Biochemist: The starting design is a nanobody against a VOC domain-containing protein from the Terrabacteria group, possibly just one domain of it.

Target: MHWSHVGLNCKDQKTTEEFYTRLFGFARARVVELGDSEIVFLRKDAAYLELFPAAGATTAAVNDGPGQAGVMRHLAFQTDSVDAFLAELGDEADITLGPLDFDDYICGWRTVWVRDPDGVIVEVSQGFEDDGRHDKDGA

Nanobody: QVQLQESGGGLVQAGGSLRLSCKASGITVSDYIMTWYRQAPGKERELVALIFPFGLTHTVDSVKGRFTISRDNVQNTVYLEMNNLKPEDTAVYYCNASNEDRLIDYWGQGTQVTVSS

Predicted structure:
Amino acid sequence: MHWSHVGLNCKDQKTTEEFYTRLFGFARARVVELGDSEIVFLRKDAAYLELFPAAGATTAAVNDGPGQAGVMRHLAFQTDSVDAFLAELGDEADITLGPLDFDDYICGWRTVWVRDPDGVIVEVSQGFEDDGRHDKDGA
Amino acid sequence: QVQLQESGGGLVQAGGSLRLSCKASGITVSDYIMTWYRQAPGKERELVALIFPFGLTHTVDSVKGRFTISRDNVQNTVYLEMNNLKPEDTAVYYCNASNEDRLIDYWGQGTQVTVSS
Repeated sequence: MHWSHVGLNCKDQKTTEEFYTRLFGFARARVVELGDSEIVFLRKDAAYLELFPAAGATTAAVNDGPGQAGVMRHLAFQTDSVDAFLAELGDEADITLGPLDFDDYICGWRTVWVRDPDGVIVEVSQGFEDDGRHDKDGA
Repeated sequence: QVQLQESGGGLVQAGGSLRLSCKASGITVSDYIMTWYRQAPGKERELVALIFPFGLTHTVDSVKGRFTISRDNVQNTVYLEMNNLKPEDTAVYYCNASNEDRLIDYWGQGTQVTVSS
């Protein structure tokens, strides 16, 4: 079993595709045609985003705190440079939090959170690496 | 009805200490990103320190080592411990409750901190 994809409901699949291809290096991998609509798969390395049509859908209700079990908290990506990501994001950036430095926990750890076109929270971080405590059979 | 009430401000000599408190009602402080901001006269409001629901903290470089954010979940209160205060720390200090998407954004009324040389 291997990790495959996350599905996103999109008010506008083209806008979402442009967001993830431009900023996160995804590329269109497949289109499943359904007559008047389509499902678009974007790929980055071994994983996919699956874009579903949801024109006319409402944005998800406000998350009023982290107490909602069963709700996806955010998507997350790692980069070599949060500052380079922010420069590419430009003036249209919908930054919801940060950039913040967490050097006291991991030297060089820096994070920013942005909102995608449908309100999905996307975390972008640098300097995050495993501490080796999860290295069971390879130790 | 969400309310955040700051207290503990005042006049203090340089090198002194203060502890600010933010008592919350209508929310549970451990469910939110709790943040202290400050605004000096003629300046923009700036982030000072924050604490995540799961306990991760961030403190800006200008006050790192001098200011510490903490919370008491039993008292539903967030603190800012301020040590070795400088005249540059003079500002109105605000408590904020928010989440990662900033669609929730509650503010207190602020408490004045004045550091004399």

How does it sit?

Structural biologist: All structures and outcomes here are computed, not measured. Numbering each chain sequentially, CDR2 lays L50, F52, L56 and H58 against a largely hydrophobic target patch of L97, L100, F102, Y105, W109 and W113. In CDR3, E100 forms a salt bridge with target R73, while L103 and I104 rest on target V62.

Biochemist: Would L50F/L56F/E100N/R102K be expected to outcompete this parent sequence?

Structural biologist: No, plausibly it would lose badly. The candidate has no reliable pose. It enlarges two leucines on the hydrophobic patch, removes the charge facing target R73 and replaces an arginine bonded to target T96's backbone. Any of these could matter.

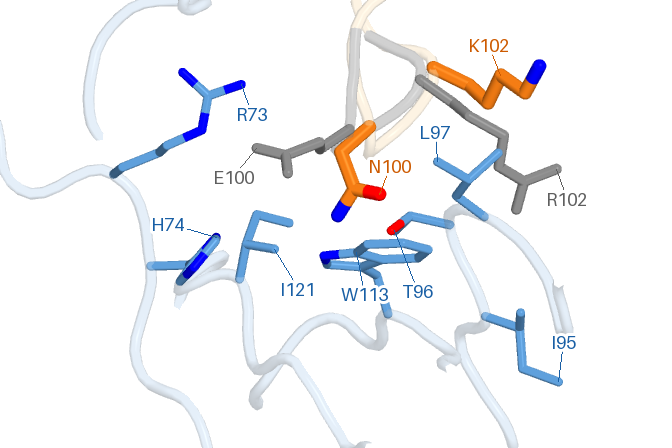
E100N/R102K laid onto the earlier pose near target R73, T96 and W113, with old side chains gray, new ones orange and target residues blue. The close-ups each come from a single predicted structure, whose polar contacts are dashed; the discussion ignores those that don't recur across predictions.

Biochemist: Is Y32F/F54K a predicted improvement or regression?

Structural biologist: A large regression, with no dependable pose. Binder Y32 has no steady contact and F54 only grazes target R73. Lysine might repel that arginine, but the contacts explain little.

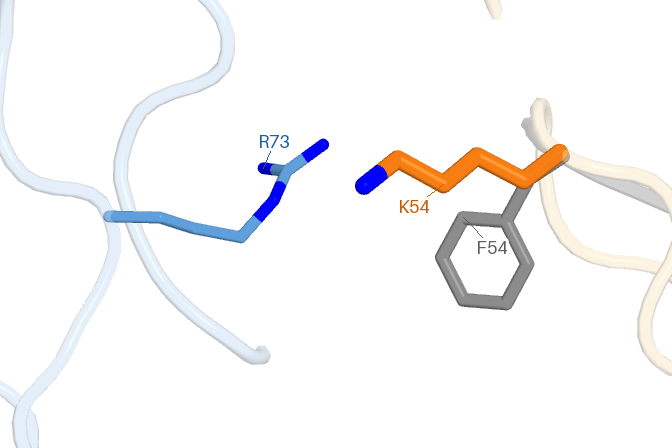
F54K beside target R73.

Biochemist: Your prediction for T57I/D101S: tighter, looser or the same?

Structural biologist: Tighter, so this becomes the parent sequence. In CDR2, I57 loses threonine's side-chain hydrogen bond to target Y105 but keeps the backbone one. In CDR3, S101 retains the contacts with target R115 and I121 and adds a hydrogen bond to target D64, as does binder N99. A neutral hydroxyl probably suits that acidic neighbor better than aspartate, though neither substitution is tested alone.

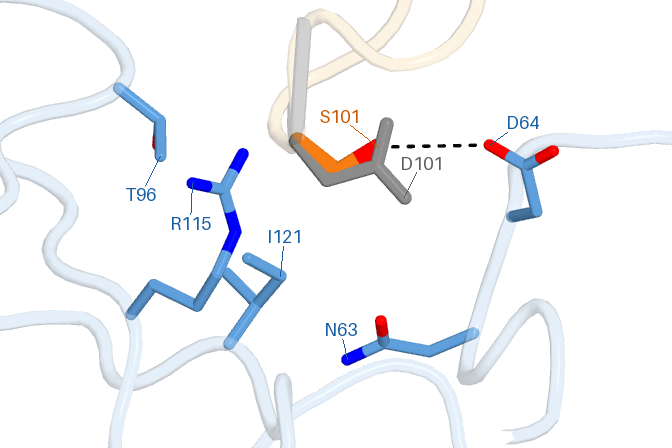
D101S among target D64, R115 and I121.

Biochemist: Predicted gain, loss or no change from R102N/L103D?

Structural biologist: A gain, and both are carried forward. N102 still touches target T96 but loses the hydrogen bond, and D103 trades a glancing contact with target R115 for an awkward place near negative target D64. The benefit may be indirect, since binder E100 gains hydrogen bonds to target H74 and W113.

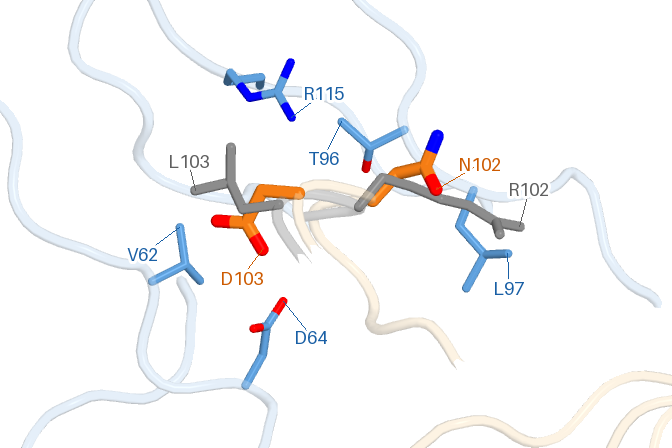
R102N/L103D near target D64, T96 and R115.

Biochemist: Suppose someone swaps in N99Y/I104T. Would that be an upgrade?

Structural biologist: No, a predicted downgrade. Y99 lies against target D64 and G65 but gives up asparagine's hydrogen bond to D64. Binder I104 only brushes target G65, and T104 finds no steady partner. Binder E100 also loses its bond to target W113, so weaker polar anchoring may be responsible.

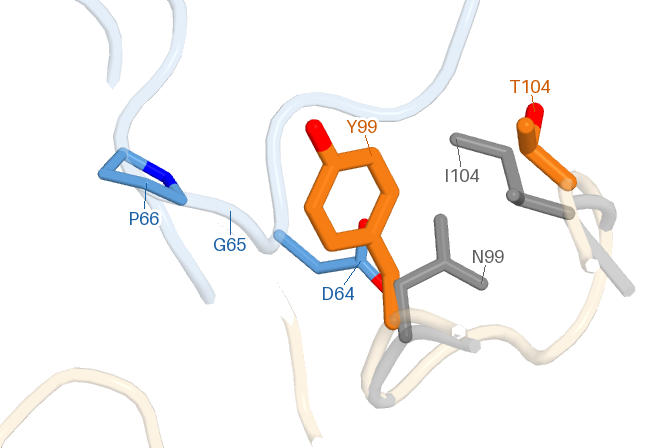
N99Y/I104T beside target D64, G65 and P66.

Biochemist: Is F54E/D103I predicted to bind more strongly?

Structural biologist: No, it appears comparable, and the parent sequence stays. E54 turns a marginal contact into a salt bridge with target R73, and I103 replaces a charge near target D64 with packing on target V62. Both look favorable, but binder D31 and Y32 leave target P66, perhaps cancelling the benefit.

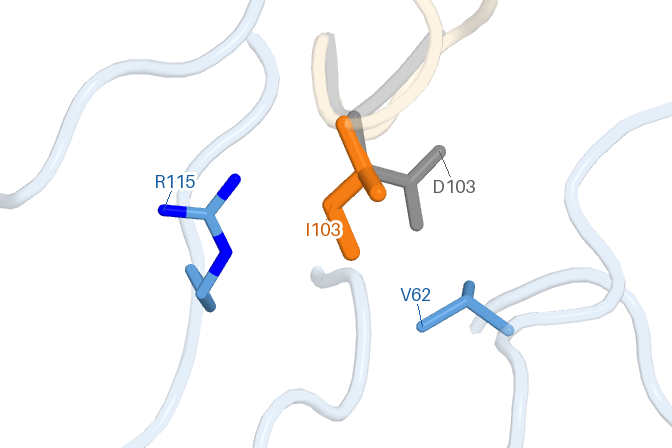
D103I near target V62 and R115.

Biochemist: Would Y32L/L56I/E100M/D103E outcompete the parent sequence?

Structural biologist: No, it is predicted to lose heavily, and its placement is uncertain. Methionine cannot reproduce E100's bonds to target R73, H74 and W113. The candidate also alters the residues touching target P66 and the aromatic patch, so the blame cannot be assigned.

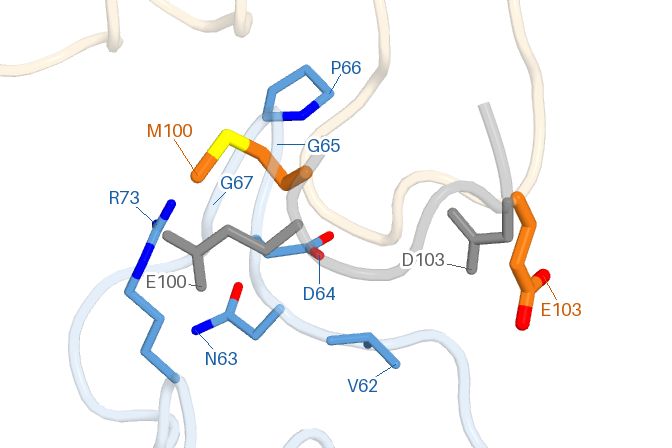
E100M/D103E laid onto the earlier pose near target V62, D64 and R73.

Biochemist: And D31E/E100K, improvement or regression?

Structural biologist: A large predicted regression, without a trustworthy pose. D31E lengthens a CDR1 side chain on target P66. E100K puts a positive charge where glutamate pairs with target R73, which seems the likelier problem.

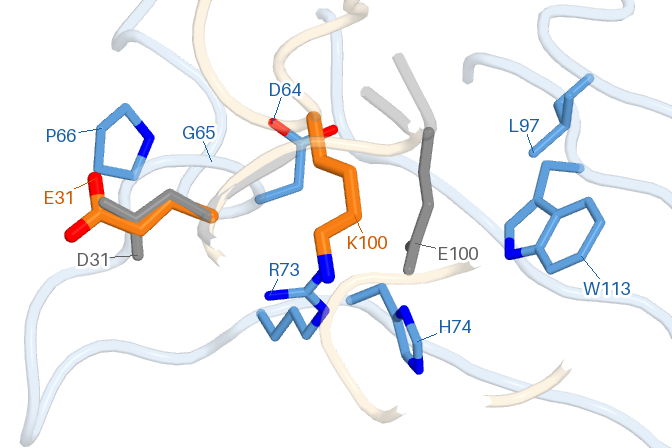
D31E/E100K laid onto the earlier pose near target P66, R73 and H74.

Biochemist: What is the verdict on Y32M/S101Y?

Structural biologist: Much looser, by prediction. M32 loses tyrosine's contact with target P66. Y101 still reaches target V62, R115 and I121, but serine's hydrogen bonds to target D64 disappear, as do binder E100's contacts with that residue. The ring may be too bulky for CDR3 to sit as before.

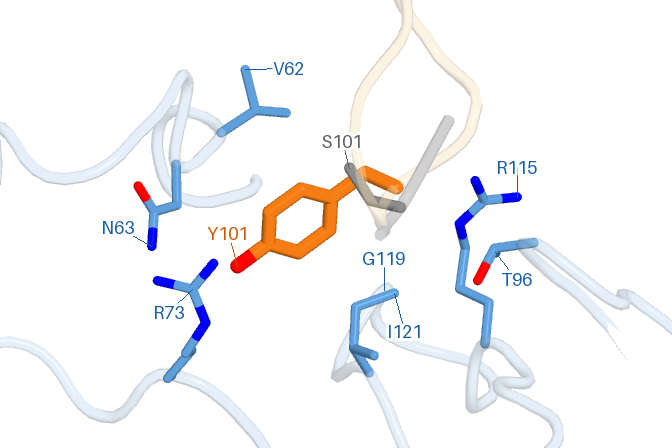
S101Y among target V62, N63, R115 and I121.

Biochemist: Gain, loss or no change from F54E/N99Y/D103I/I104T?

Structural biologist: A predicted gain, giving a new parent sequence. E54 pairs with target R73, Y99 spreads across target N63, D64 and G65, and I103 leans on D64. T104 now hydrogen-bonds to that same aspartate through both backbone and side chain.

These are the two pairs that separately lost and tied on the same parent sequence. Removing binder D103's negative charge may let target D64 settle against T104, so a substitution's value can depend on its neighbors.

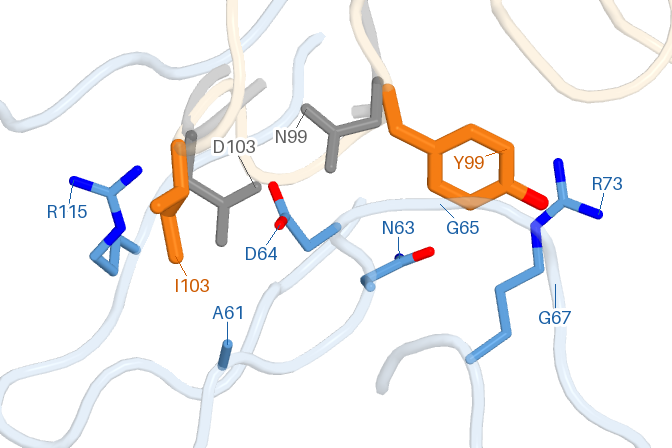
N99Y/D103I beside target N63, D64 and G65.

Biochemist: Would swapping in I33D/F52L/L56G/E100R be an upgrade?

Structural biologist: No, a steep predicted downgrade, and no convincing pose emerges. F52L and L56G shrink the side chains covering the hydrophobic patch, I33D brings charge near target L97, and E100R confronts target R73 with another arginine. Each is a plausible liability.

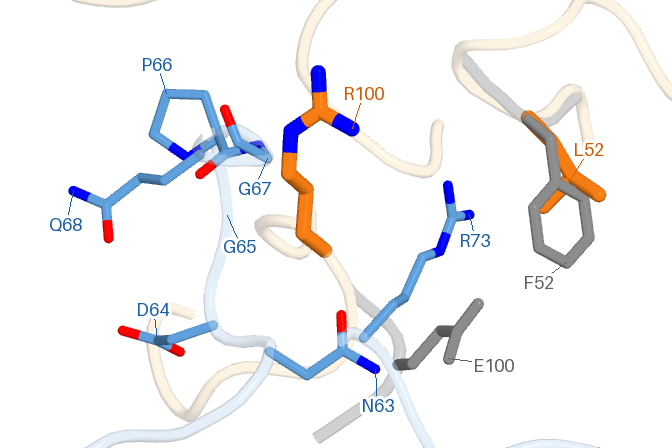
E100R/F52L laid onto the earlier pose, with target N63, D64 and R73.

Biochemist: Is Y32N/Y99H predicted to bind more strongly?

Structural biologist: No, it appears far weaker. N32 loses tyrosine's contact with target G65, and H99 touches only target D64, where Y99 also covers N63 and G65. The smaller side chains probably leave this loop poorly supported.

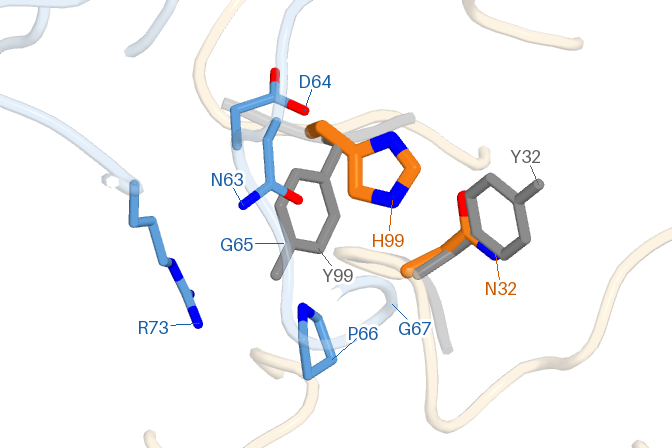
Y32N/Y99H along target N63, D64 and G65.

Biochemist: Would E54Y/L56N outcompete the parent sequence?

Structural biologist: No, the prediction puts it far behind, with no settled pose. Tyrosine cannot form the salt bridge with target R73, and asparagine puts a polar amide against target F102, Y105 and W109. Since earlier parent sequences manage with an aromatic at binder position 54, I suspect L56N more.

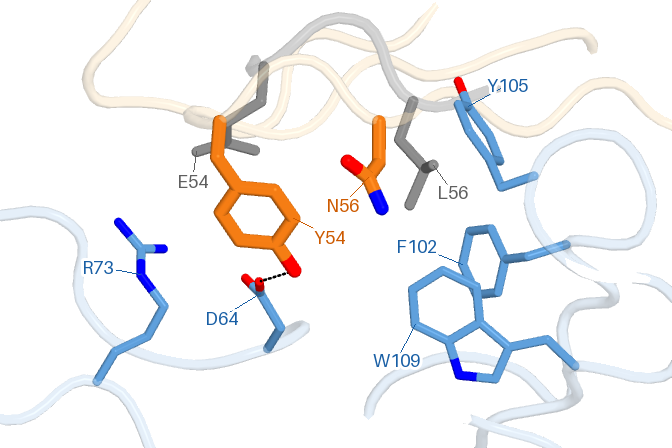
E54Y/L56N near target R73, F102, Y105 and W109.

Biochemist: Is L56W/Y99V an improvement or a regression?

Structural biologist: A predicted regression. W56 keeps target Y105 and W109 but loses F102, so extra bulk buys no extra coverage. V99 keeps target D64 but loses N63 and G65. A new hydrogen bond from binder N102 to target R115 apparently does not compensate.

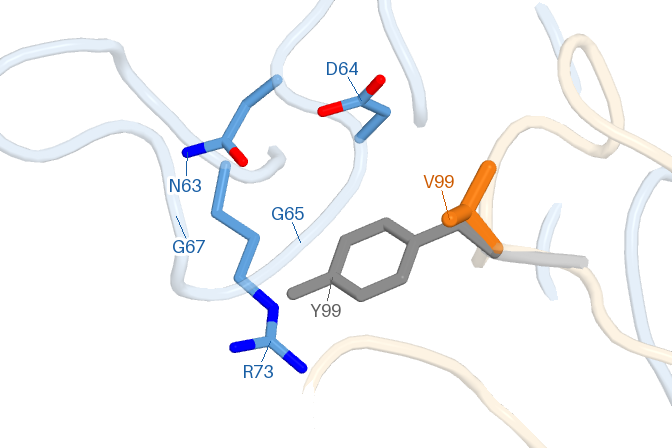
Y99V beside target N63, D64 and G65.

Biochemist: Tighter, looser or the same with I33P/F52K/S101R/N102Y?

Structural biologist: Predicted to be far looser, with the pose in doubt. Lysine replaces a ring nestled among target L97, L100, F102 and W113, and arginine replaces a small serine next to target R115. Proline could also distort CDR1, and tyrosine could crowd target T96.

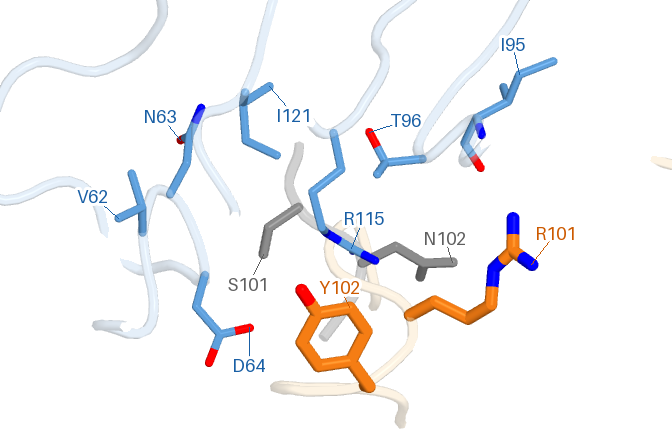
S101R/N102Y laid onto the earlier pose near target N63, T96 and R115.

Biochemist: Gain, loss or no change from L50Y/E54Q/L56M/E100S?

Structural biologist: A large predicted loss, again without a reliable placement. Both glutamates that pair with target R73 become neutral, and serine is probably too short to reach target H74 and W113. Two leucines on the hydrophobic patch change too, so the cause is unresolved.

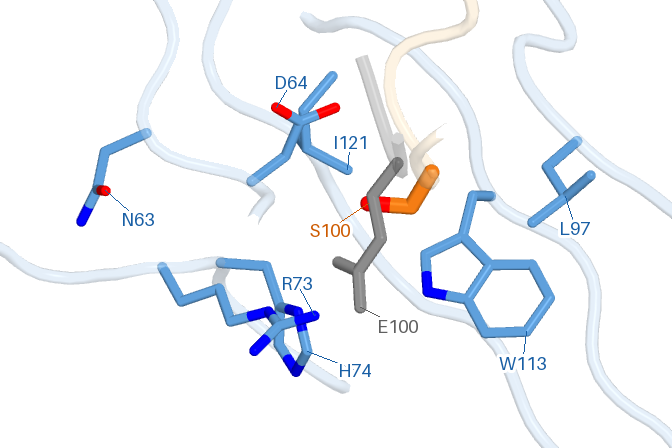
E100S near target R73, H74 and W113.

Biochemist: Would L56A/H58D be an upgrade?

Structural biologist: No, a large predicted downgrade. A56 touches only target Y105, losing F102 and W109. D58 loses target F102 and histidine's hydrogen bond to the backbone of target D101, while bringing a second acid near that aspartate. Uncovering the aromatic patch probably contributes.

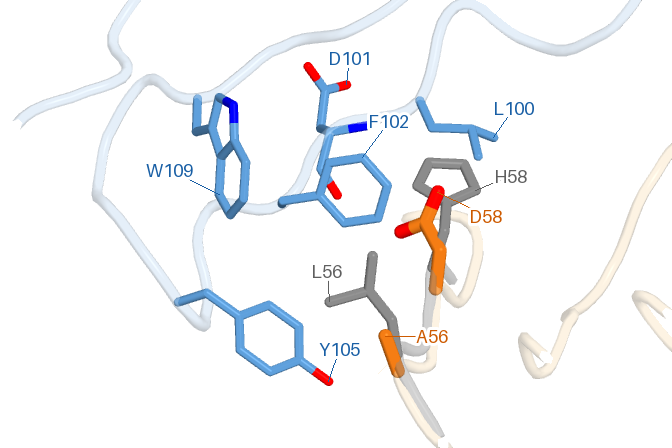
L56A/H58D against target D101, F102, Y105 and W109.

Biochemist: Which design comes out best?

Structural biologist: The one carrying F54E/T57I/N99Y/D101S/R102N/L103I/I104T relative to the start. It is predicted to bind far better, and its modelled interface is confident.

Final sequence: QVQLQESGGGLVQAGGSLRLSCKASGITVSDYIMTWYRQAPGKERELVALIFPEGLIHTVDSVKGRFTISRDNVQNTVYLEMNNLKPEDTAVYYCNASYESNITDYWGQGTQVTVSS

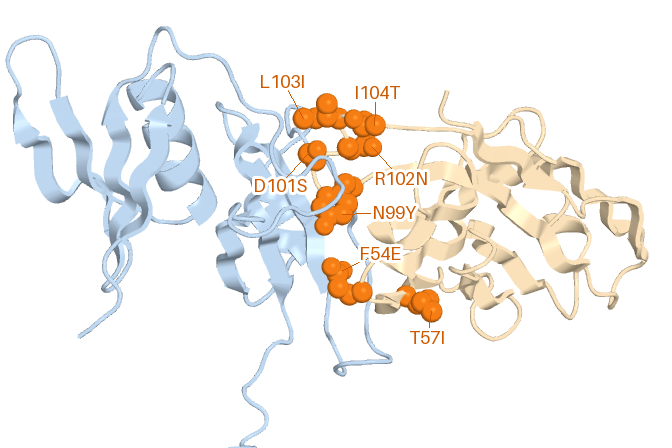
The final complex, with the target pale blue, the binder pale orange and side chains that differ from the start as orange spheres.

Biochemist: So what does this target want from a binder?

Structural biologist: The predictions favor hydrophobic CDR2 residues L50, F52 and L56 on the target's leucine and aromatic patch, with H58 bonding to target D101's backbone. They favor glutamate at binder position 100, engaging target R73, H74 and W113, with E54 as a second partner for R73. Along the target loop from N63 to G65, they favor binder tyrosines at 32 and 99, a small serine at 101, and isoleucine at 103 together with threonine at 104.

They disfavor positive charge facing target R73, reduced coverage of the aromatic patch and bulk at binder position 101. Every candidate replacing binder Y32, L56 or E100 fares worse, but substitutions always come in groups, so each single-position preference remains an inference.